# Shaping a nanobody interface against a DnaA domain protein

The target is a chromosomal replication initiator DnaA C-terminal domain-containing protein from Aquimarina: MEKIAGKEYSDLQQSIDKLIGKFGMQKAINIIRQLSGTIKVRKNKTQRLKLITVFVISEAFKIFEVEHKEVNGKITKEYKEARMASYHLINQYTRLSYNEIGKYFDQGKFGAYYHIKNCKEILSIPQFNKPFVGRYETLEENLIQFIAQIN

The starting binder is a nanobody (VHH) of 126 residues: QVQLVESGGGLVQAGGSLRLSCAASGRTFSIYEVGWFRQAPGKEREIVGAIVWKSGTAYYADSVRGRVTISRDYAQNTVYLQMNSLKPEDTAVYYCAAELVSSTNTTNDLLDYDYWGQGTQVTVSS

Here is the predicted structure of the unmutated complex.
Amino acid sequence: MEKIAGKEYSDLQQSIDKLIGKFGMQKAINIIRQLSGTIKVRKNKTQRLKLITVFVISEAFKIFEVEHKEVNGKITKEYKEARMASYHLINQYTRLSYNEIGKYFDQGKFGAYYHIKNCKEILSIPQFNKPFVGRYETLEENLIQFIAQIN
Amino acid sequence: QVQLVESGGGLVQAGGSLRLSCAASGRTFSIYEVGWFRQAPGKEREIVGAIVWKSGTAYYADSVRGRVTISRDYAQNTVYLQMNSLKPEDTAVYYCAAELVSSTNTTNDLLDYDYWGQGTQVTVSS
């Protein structure tokens, strides 16, 4: 909670990583969701953007049913899809740069660029991946409701 | 306060391999990401790939995917670009660039990095 006050993305990234490492992915998501419901974000644009970003990521992991980031050293499909959807929605609903978004996933601006590009391509031909598009639309709907709640 | 020096360029035959090095000096603990770029004659500079300094996570441009590997050596403060199955169209000046943890750069310009090396020439002959 108190560590959201600054602009340093590395501090937030480290805090999220520590939560995940200490509690596991599902508990870390639940903790973040509970904190987002109690934070006074309306007064600080930077804190508002961070809260939206954290909400998108945690909600994406829930909707895409991400249980593990990796299995046998390979990144899971669920994690890849949740990450791609998160990149695109954060880019669309915030003014964060590719570099800023990428830091949430331990990537730079090129990682964000490629994930956003891939998401746009899938959404442009939704009949080729209806399950992803359905989950993406659910995530976006939940995000819009969340943004309305934190006015 | 970061200096970057590329090395390892040269002449190589098509189908060959080459490893470029990007030696970092100065406040290297401040580096977040190192990118590799190239610029062929008459072309715009383009990304080859990048690596996040602390984690070693790397990602690559589509044009080189499967043919290059980026790695780093903490002890030597050096990032490597391993290029395989080289083609004449890989002929270019190759640059490394660094983005700092503390960077205030908020642009989405893929070429807008905090520090740049001088470049090293790679020439791939038929």

The site centres on a target loop, D106 to G108, and the helical residues on either side, including Y98, N99 and K103 before it and K109, F110, G111 and Y114 after it. The binder's first two complementarity-determining regions, CDR1 and CDR2, meet the loop, while CDR3 reaches target Y98, N99 and K109. The ring of target F110 lies among binder I47, A50, Y59 and L110. Numbering runs sequentially along each chain and follows no antibody scheme.

All structures and binding changes here come from computational prediction, not measurement. Each variant is compared with its parent, the best design up to that point.

## The CDR3 edge and the target loop

Variant N108L has a lower predicted affinity for the target than the parent. In CDR3, binder N108 rests against target Y98 and hydrogen bonds to its backbone. Leucine keeps the packing but has no polar group to make the bond, a likely reason for the decline. Binder D62 also loses its salt bridge to target K117, and binder D109 its backbone bond to target K109.

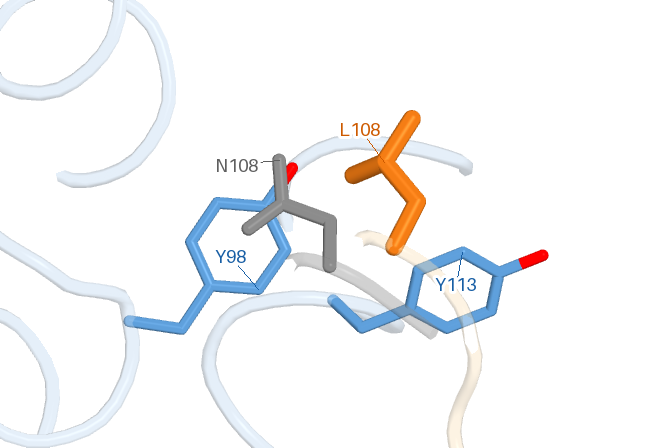
N108L beside target Y98 and Y113, with the old binder overlaid on the new pose, the old side chain gray, the new one orange and target residues blue. Each close-up shows one of several predicted models, with close polar atoms joined by dashes; a bond that most other predictions lack is treated as absent in the text.

Between V52N with D112E and the parent, the predicted binding advantage goes to the parent. Binder V52 in CDR2 packs against target Q107, whereas the more polar asparagine only grazes D106 and Q107. In CDR3, position 112 bonds to target K109 through its backbone, and glutamate retains that bond. The lost packing is the more visible cause, although neither mutation is tested alone.

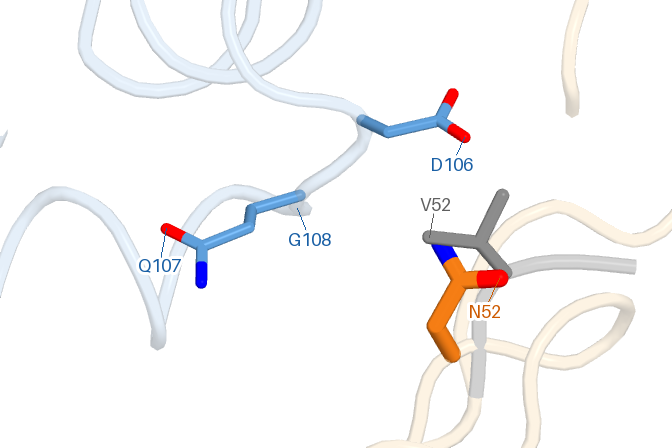
V52N beside target D106, Q107 and G108.

With E33Q and L110I, the modelled association with the target seems to deteriorate sharply. In the parent, E33 of CDR1 lies against target G108, and L110 of CDR3 against target K109, F110 and Y113. Both mutations look conservative, one removing a charge and the other moving a branch point. Yet the variant cannot be placed reliably on the target, so contacts cannot show which is responsible.

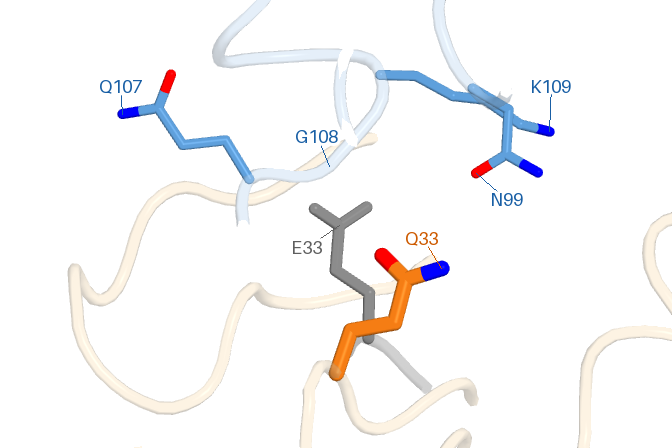
E33Q with target N99, Q107, G108 and K109.

The predicted consequence of E33F with Y113S is greatly weakened binding. A bulky ring replaces the acid beside target G108, and CDR3 loses a tyrosine that lightly brushes target F110. Again no dependable binding geometry emerges. Two severe losses now share the removal of binder E33, which suggests that it matters, though each includes a second mutation.

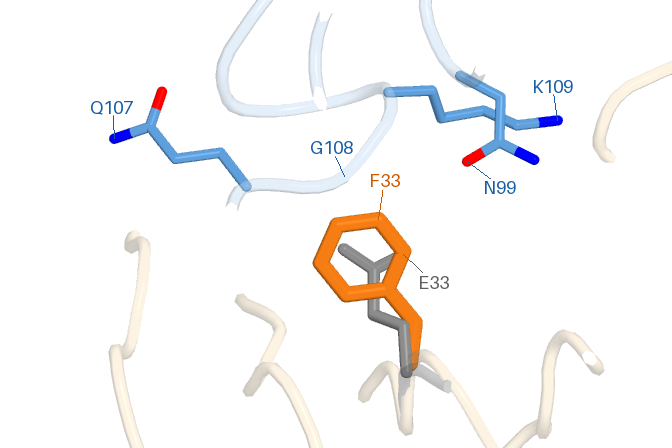
E33F overlaid on the parent's pose, with target N99, Q107, G108 and K109.

## Along the backbone of target D106 and Q107

What T57N produces, in the prediction, is tighter binding. Binder T57 in CDR2 hardly reaches target D106, but the asparagine amide extends farther and hydrogen bonds to its backbone, plausibly anchoring CDR2 to the loop. Elsewhere, the backbone of binder V101 gains a bond to target K103, and binder D62 loses its salt bridge to target K117. This variant becomes the parent.

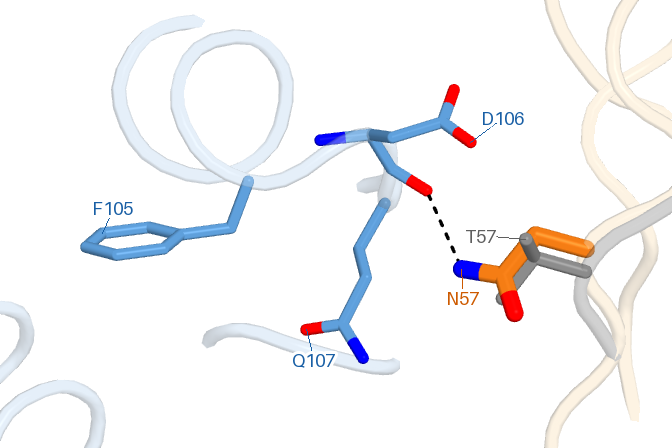
T57N beside target F105, D106 and Q107.

Once N57L is introduced, binding is expected to decrease relative to the parent. Leucine packs against target Q107 but gives up the bond to the D106 backbone. Binder E33 also trades a hydrogen bond to the target G108 backbone for simple packing. Because leucine and asparagine are similar in size, the comparison suggests that the polar amide is what counts here. N57 stays.

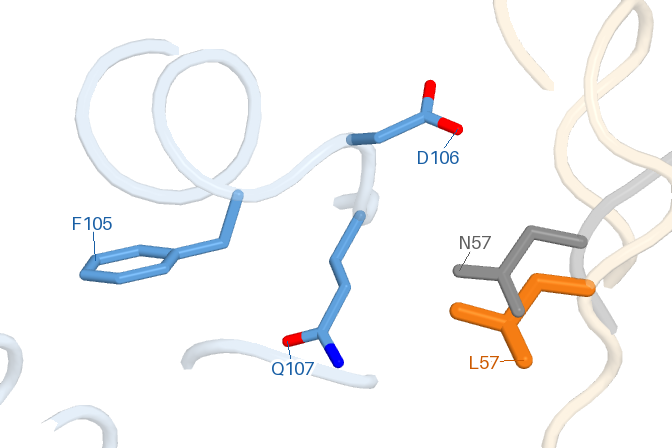
N57L beside target F105, D106 and Q107.

The variant carrying Y32H and A50V has a lower computed affinity than the parent. In CDR1, histidine preserves the tyrosine's packing and backbone bond at target Q107 but loses contact with K103. In CDR2, valine packs against target F110, which alanine only skims in this parent. The bonds from binder E33, N57 and Y59 to the target loop backbone all disappear, perhaps outweighing the added packing. The effects of the two mutations cannot be separated.

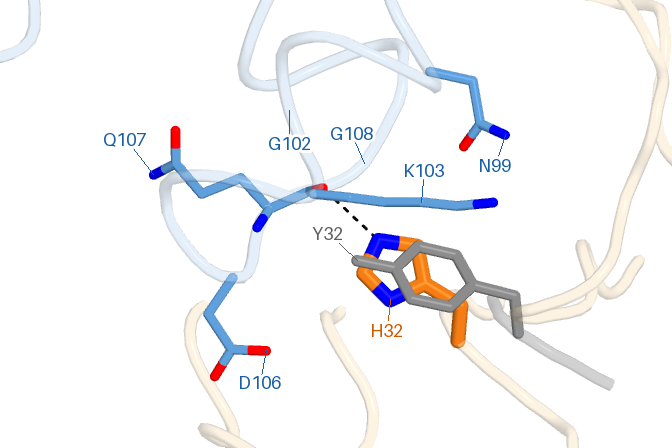
Y32H among target residues including K103, D106, Q107 and G108.

## Around target K109 and F110

Comparing A50L plus N108D with the parent, predicted binding favors the parent. Leucine at binder position 50 reaches target G108 and F110, while aspartate at 108 loses the bond to the target Y98 backbone and most of the packing there. New packing appears elsewhere, but binder E33 and Y59 lose their bonds to the target G108 backbone. Once more, added nonpolar contact seems a poor exchange for hydrogen bonds.

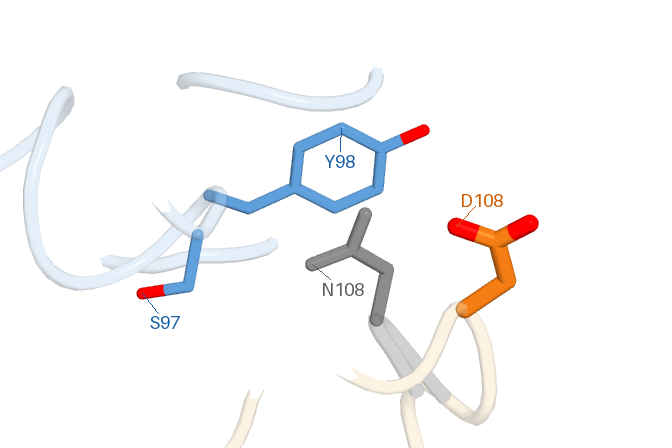
N108D beside target S97 and Y98.

With L110F, the modelled association seems to hold. The new CDR3 ring keeps the leucine's contacts with target K109 and Y113 but not with target F110, and binder D109 loses its backbone bond to K109. The position apparently accepts a larger hydrophobic group without profiting from it, and the parent is retained.

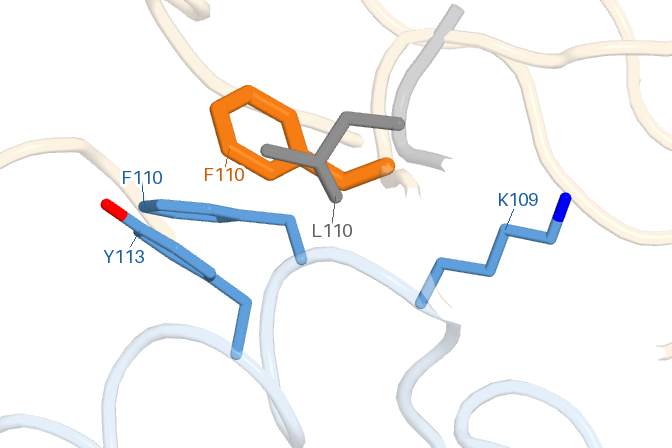
Binder L110F beside target K109, F110 and Y113.

The computed consequence of A50D is strengthened binding. Where alanine makes only glancing contact, aspartate packs against target F110 and hydrogen bonds to the backbone of both K109 and F110. These residues begin a helix, where backbone NH groups typically lack partners, so a short carboxylate is probably a good match. Binder E33 also shifts its bond from the backbone of target G108 to that of K109. A50D is carried forward with T57N.

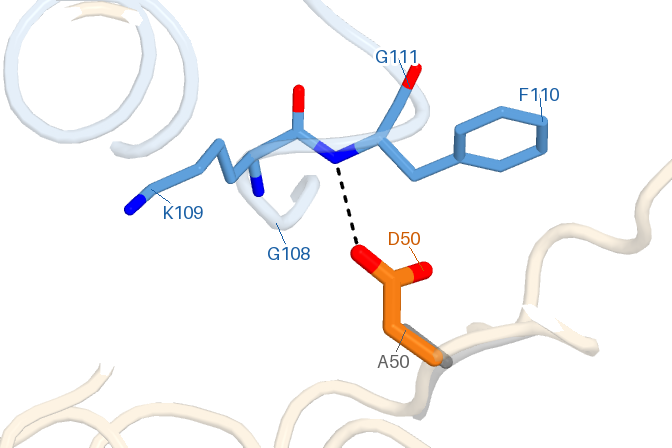
A50D beside target G108, K109, F110 and G111.

What L110Q produces is essentially unaltered predicted binding. Glutamine keeps the contact with target Y113 and lets go of target K109 and F110. Since a polar residue serves about as well, the leucine's hydrophobic packing appears to contribute little overall. The parent is unchanged.

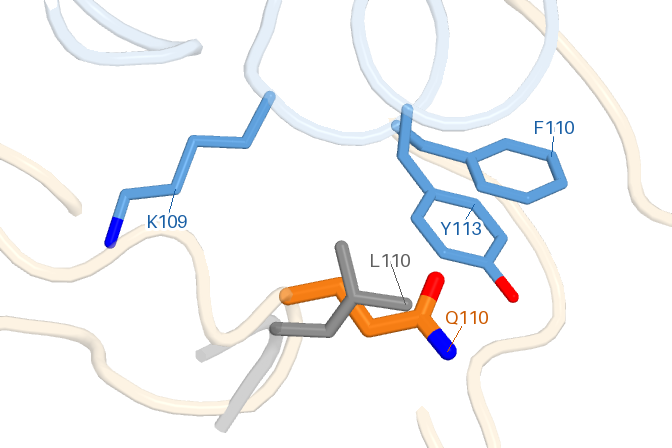
L110Q beside target K109, F110 and Y113.

Once Y59V and L110G are made together, binding is expected to increase relative to the parent. Binder Y59 in CDR2 lies along target F110, G111, Y114 and H115, whereas the smaller valine sits against Q107, F110 and G111. Glycine at binder position 110 makes no lasting contact. Framework residues D62 and R65 gain hydrogen bonds to target Y114, and binder E99 packs against target K109, while CDR3 loses bonds to target Y98, N99 and K109.

Removing bulk may let the binder settle differently against the helix, although neither mutation can take the credit alone. Both pass into the new parent.

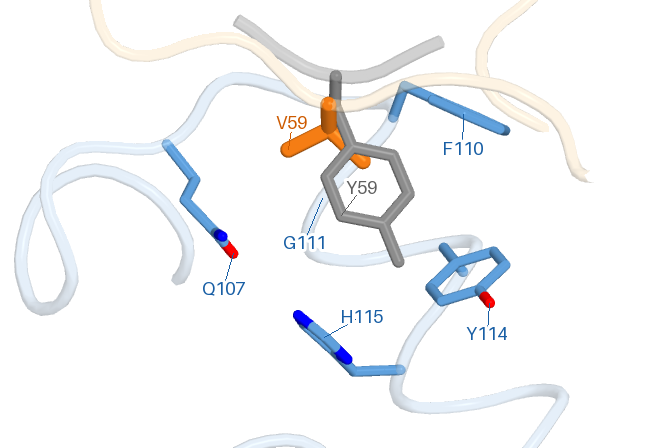
Y59V with target Q107, F110, G111, Y114 and H115.

The variant combining V59K and G110L has a predicted affinity similar to the parent's. Lysine packs against target F110 and Y114, giving up the valine's contacts with Q107 and G111. The restored leucine again meets target K109, F110 and Y113, and the CDR3 bonds to target Y98 and K109 return. These changes may offset one another or may each matter little. V59 and G110 remain.

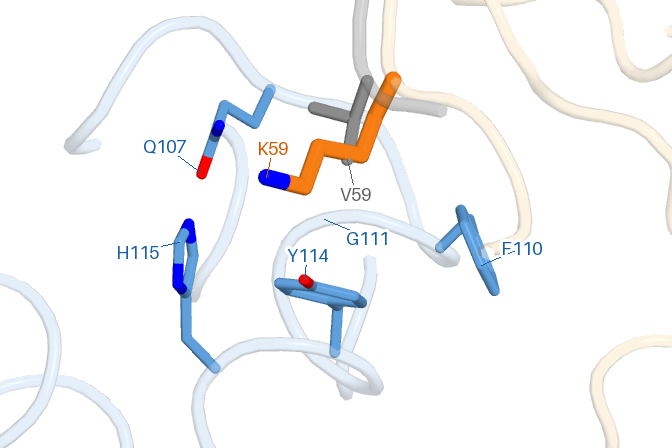
V59K with target Q107, F110, G111, Y114 and H115.

When D50A with V59Y is set against the parent, the parent has the advantage in modelled binding. Alanine cannot make the aspartate's bond to the target F110 backbone. Tyrosine adds bonds to the backbone of target G108 and G111, but framework A61 and R65 lose their respective contacts with target F110 and Y114. The double reversion supports D50 and V59 as a pair without dividing the effect between them.

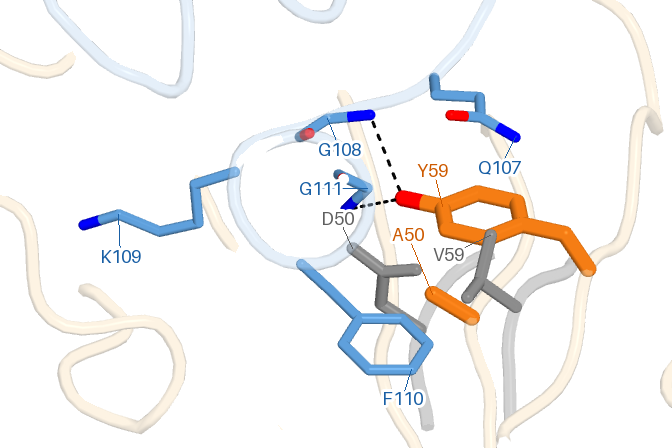
V59Y and D50A beside the target stretch from Q107 to G111.

## The CDR3 flank and the start of the helix

With T107R and N108R, the predicted association appears to hold steady. Binder position 107 only brushes target S97 as either residue. Binder N108 has already lost its bond to target Y98 in this parent, which may explain why it can now be replaced. Its arginine replacement packs against target R95, but this brings two positive charges together and may cancel any benefit. Neither mutation is kept.

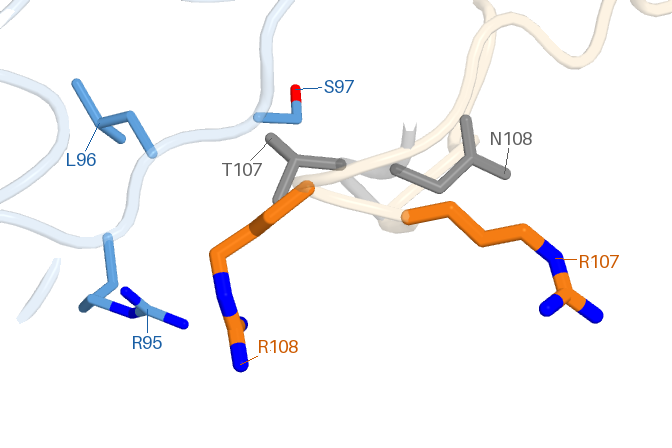
N108R and T107R near target R95, L96 and S97, with the old binder overlaid on the new pose.

The expected consequence of E99D is preserved binding. Binder E99 in CDR3 both packs against target K109 and forms a salt bridge with it. The shorter aspartate loses the packing but keeps the charge pair, and binder L111 gains contact with target F110 and Y113. Either acid seems adequate, and the parent keeps E99.

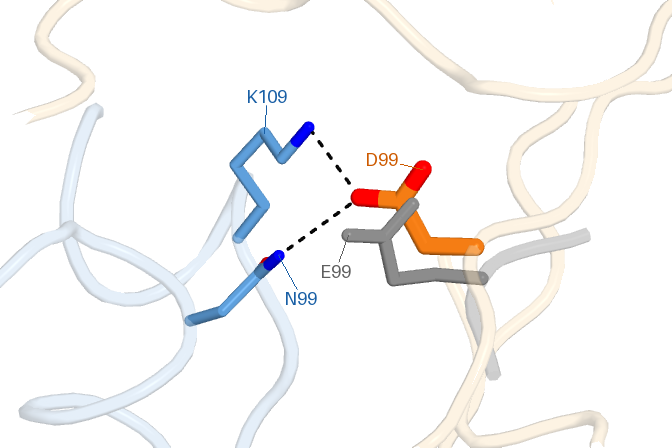
E99D beside target N99 and K109.

What D50H produces is far weaker predicted binding. Histidine still packs against target F110 and adds contact with G108, but it bonds to the backbone of G108 instead of F110. A larger, mostly neutral ring is probably a poor substitute for a carboxylate at the start of the helix, although the contact changes alone hardly explain so large a loss. D50 stays.

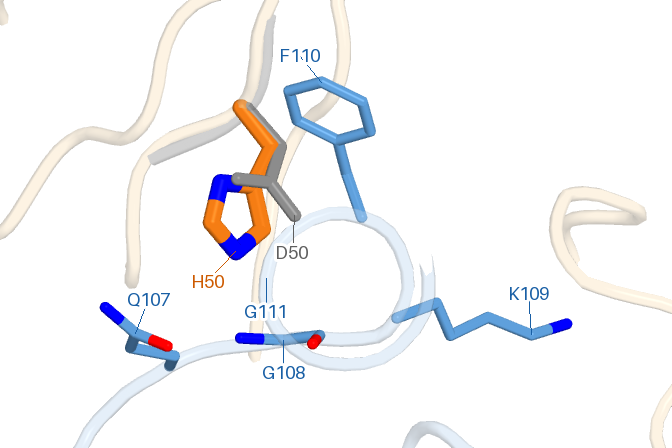
D50H beside target Q107 to G111, with the old binder overlaid on the new pose.

Once N105F is introduced, binding is expected to stay level with the parent. Binder N105 in CDR3 lies at the fringe of target S97 and K109, whereas phenylalanine reaches a largely nonpolar patch of target T46, L49 and L96. Binder N108 gains a hydrogen bond to target N91, and binder D109 a salt bridge to target K109. The contacts do not explain why these additions bring no gain, and the mutation is not adopted.

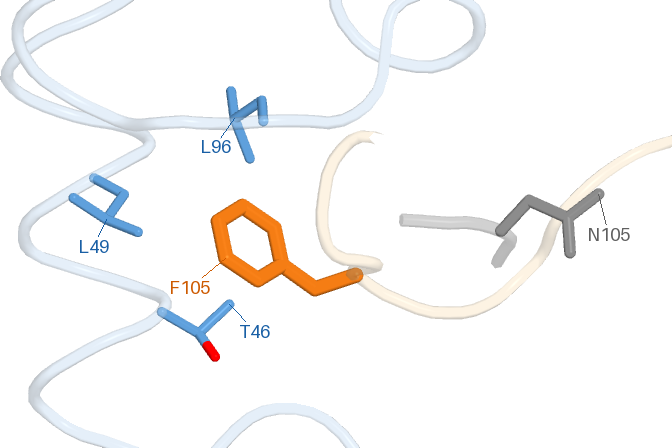
N105F near target T46, L49 and L96, with the old binder overlaid on the new pose.

## The whole interface

The best design carries A50D, T57N, Y59V and L110G. Its interface is modelled with confidence, and it is predicted to bind far better than the starting nanobody.

Its sequence is: QVQLVESGGGLVQAGGSLRLSCAASGRTFSIYEVGWFRQAPGKEREIVGDIVWKSGNAVYADSVRGRVTISRDYAQNTVYLQMNSLKPEDTAVYYCAAELVSSTNTTNDGLDYDYWGQGTQVTVSS

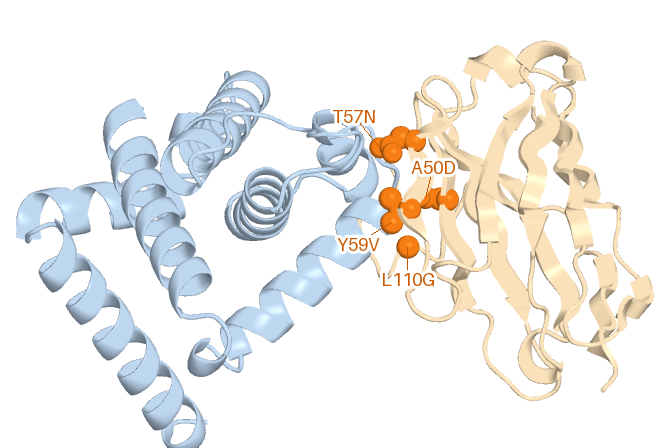
The final complex, with the target pale blue, the binder pale orange and the side chains that differ from the start shown as orange spheres.

The predictions favor a binder that hydrogen bonds to the target backbone from D106 to F110. The clearest preferences, each supported by single mutations, are aspartate at binder position 50 and asparagine at 57. Paired mutations argue less directly for keeping binder Y32 and V52 against target Q107, and binder E33 against target G108 and K109.

Around this polar core, binder I47, V59 and A61 pack against target F110, binder D62 and R65 bond to target Y114, and an acid at binder position 99 pairs with target K109. Valine at 59 is favored in combination with glycine at 110, although 110 tolerates varied side chains, and positions 105, 107 and 108 accept substitutions in the final setting. The changes to avoid are histidine at 50, leucine at 57, probably any loss of the acid at 33, and hydrophobic additions that come at the cost of hydrogen bonds to the target loop.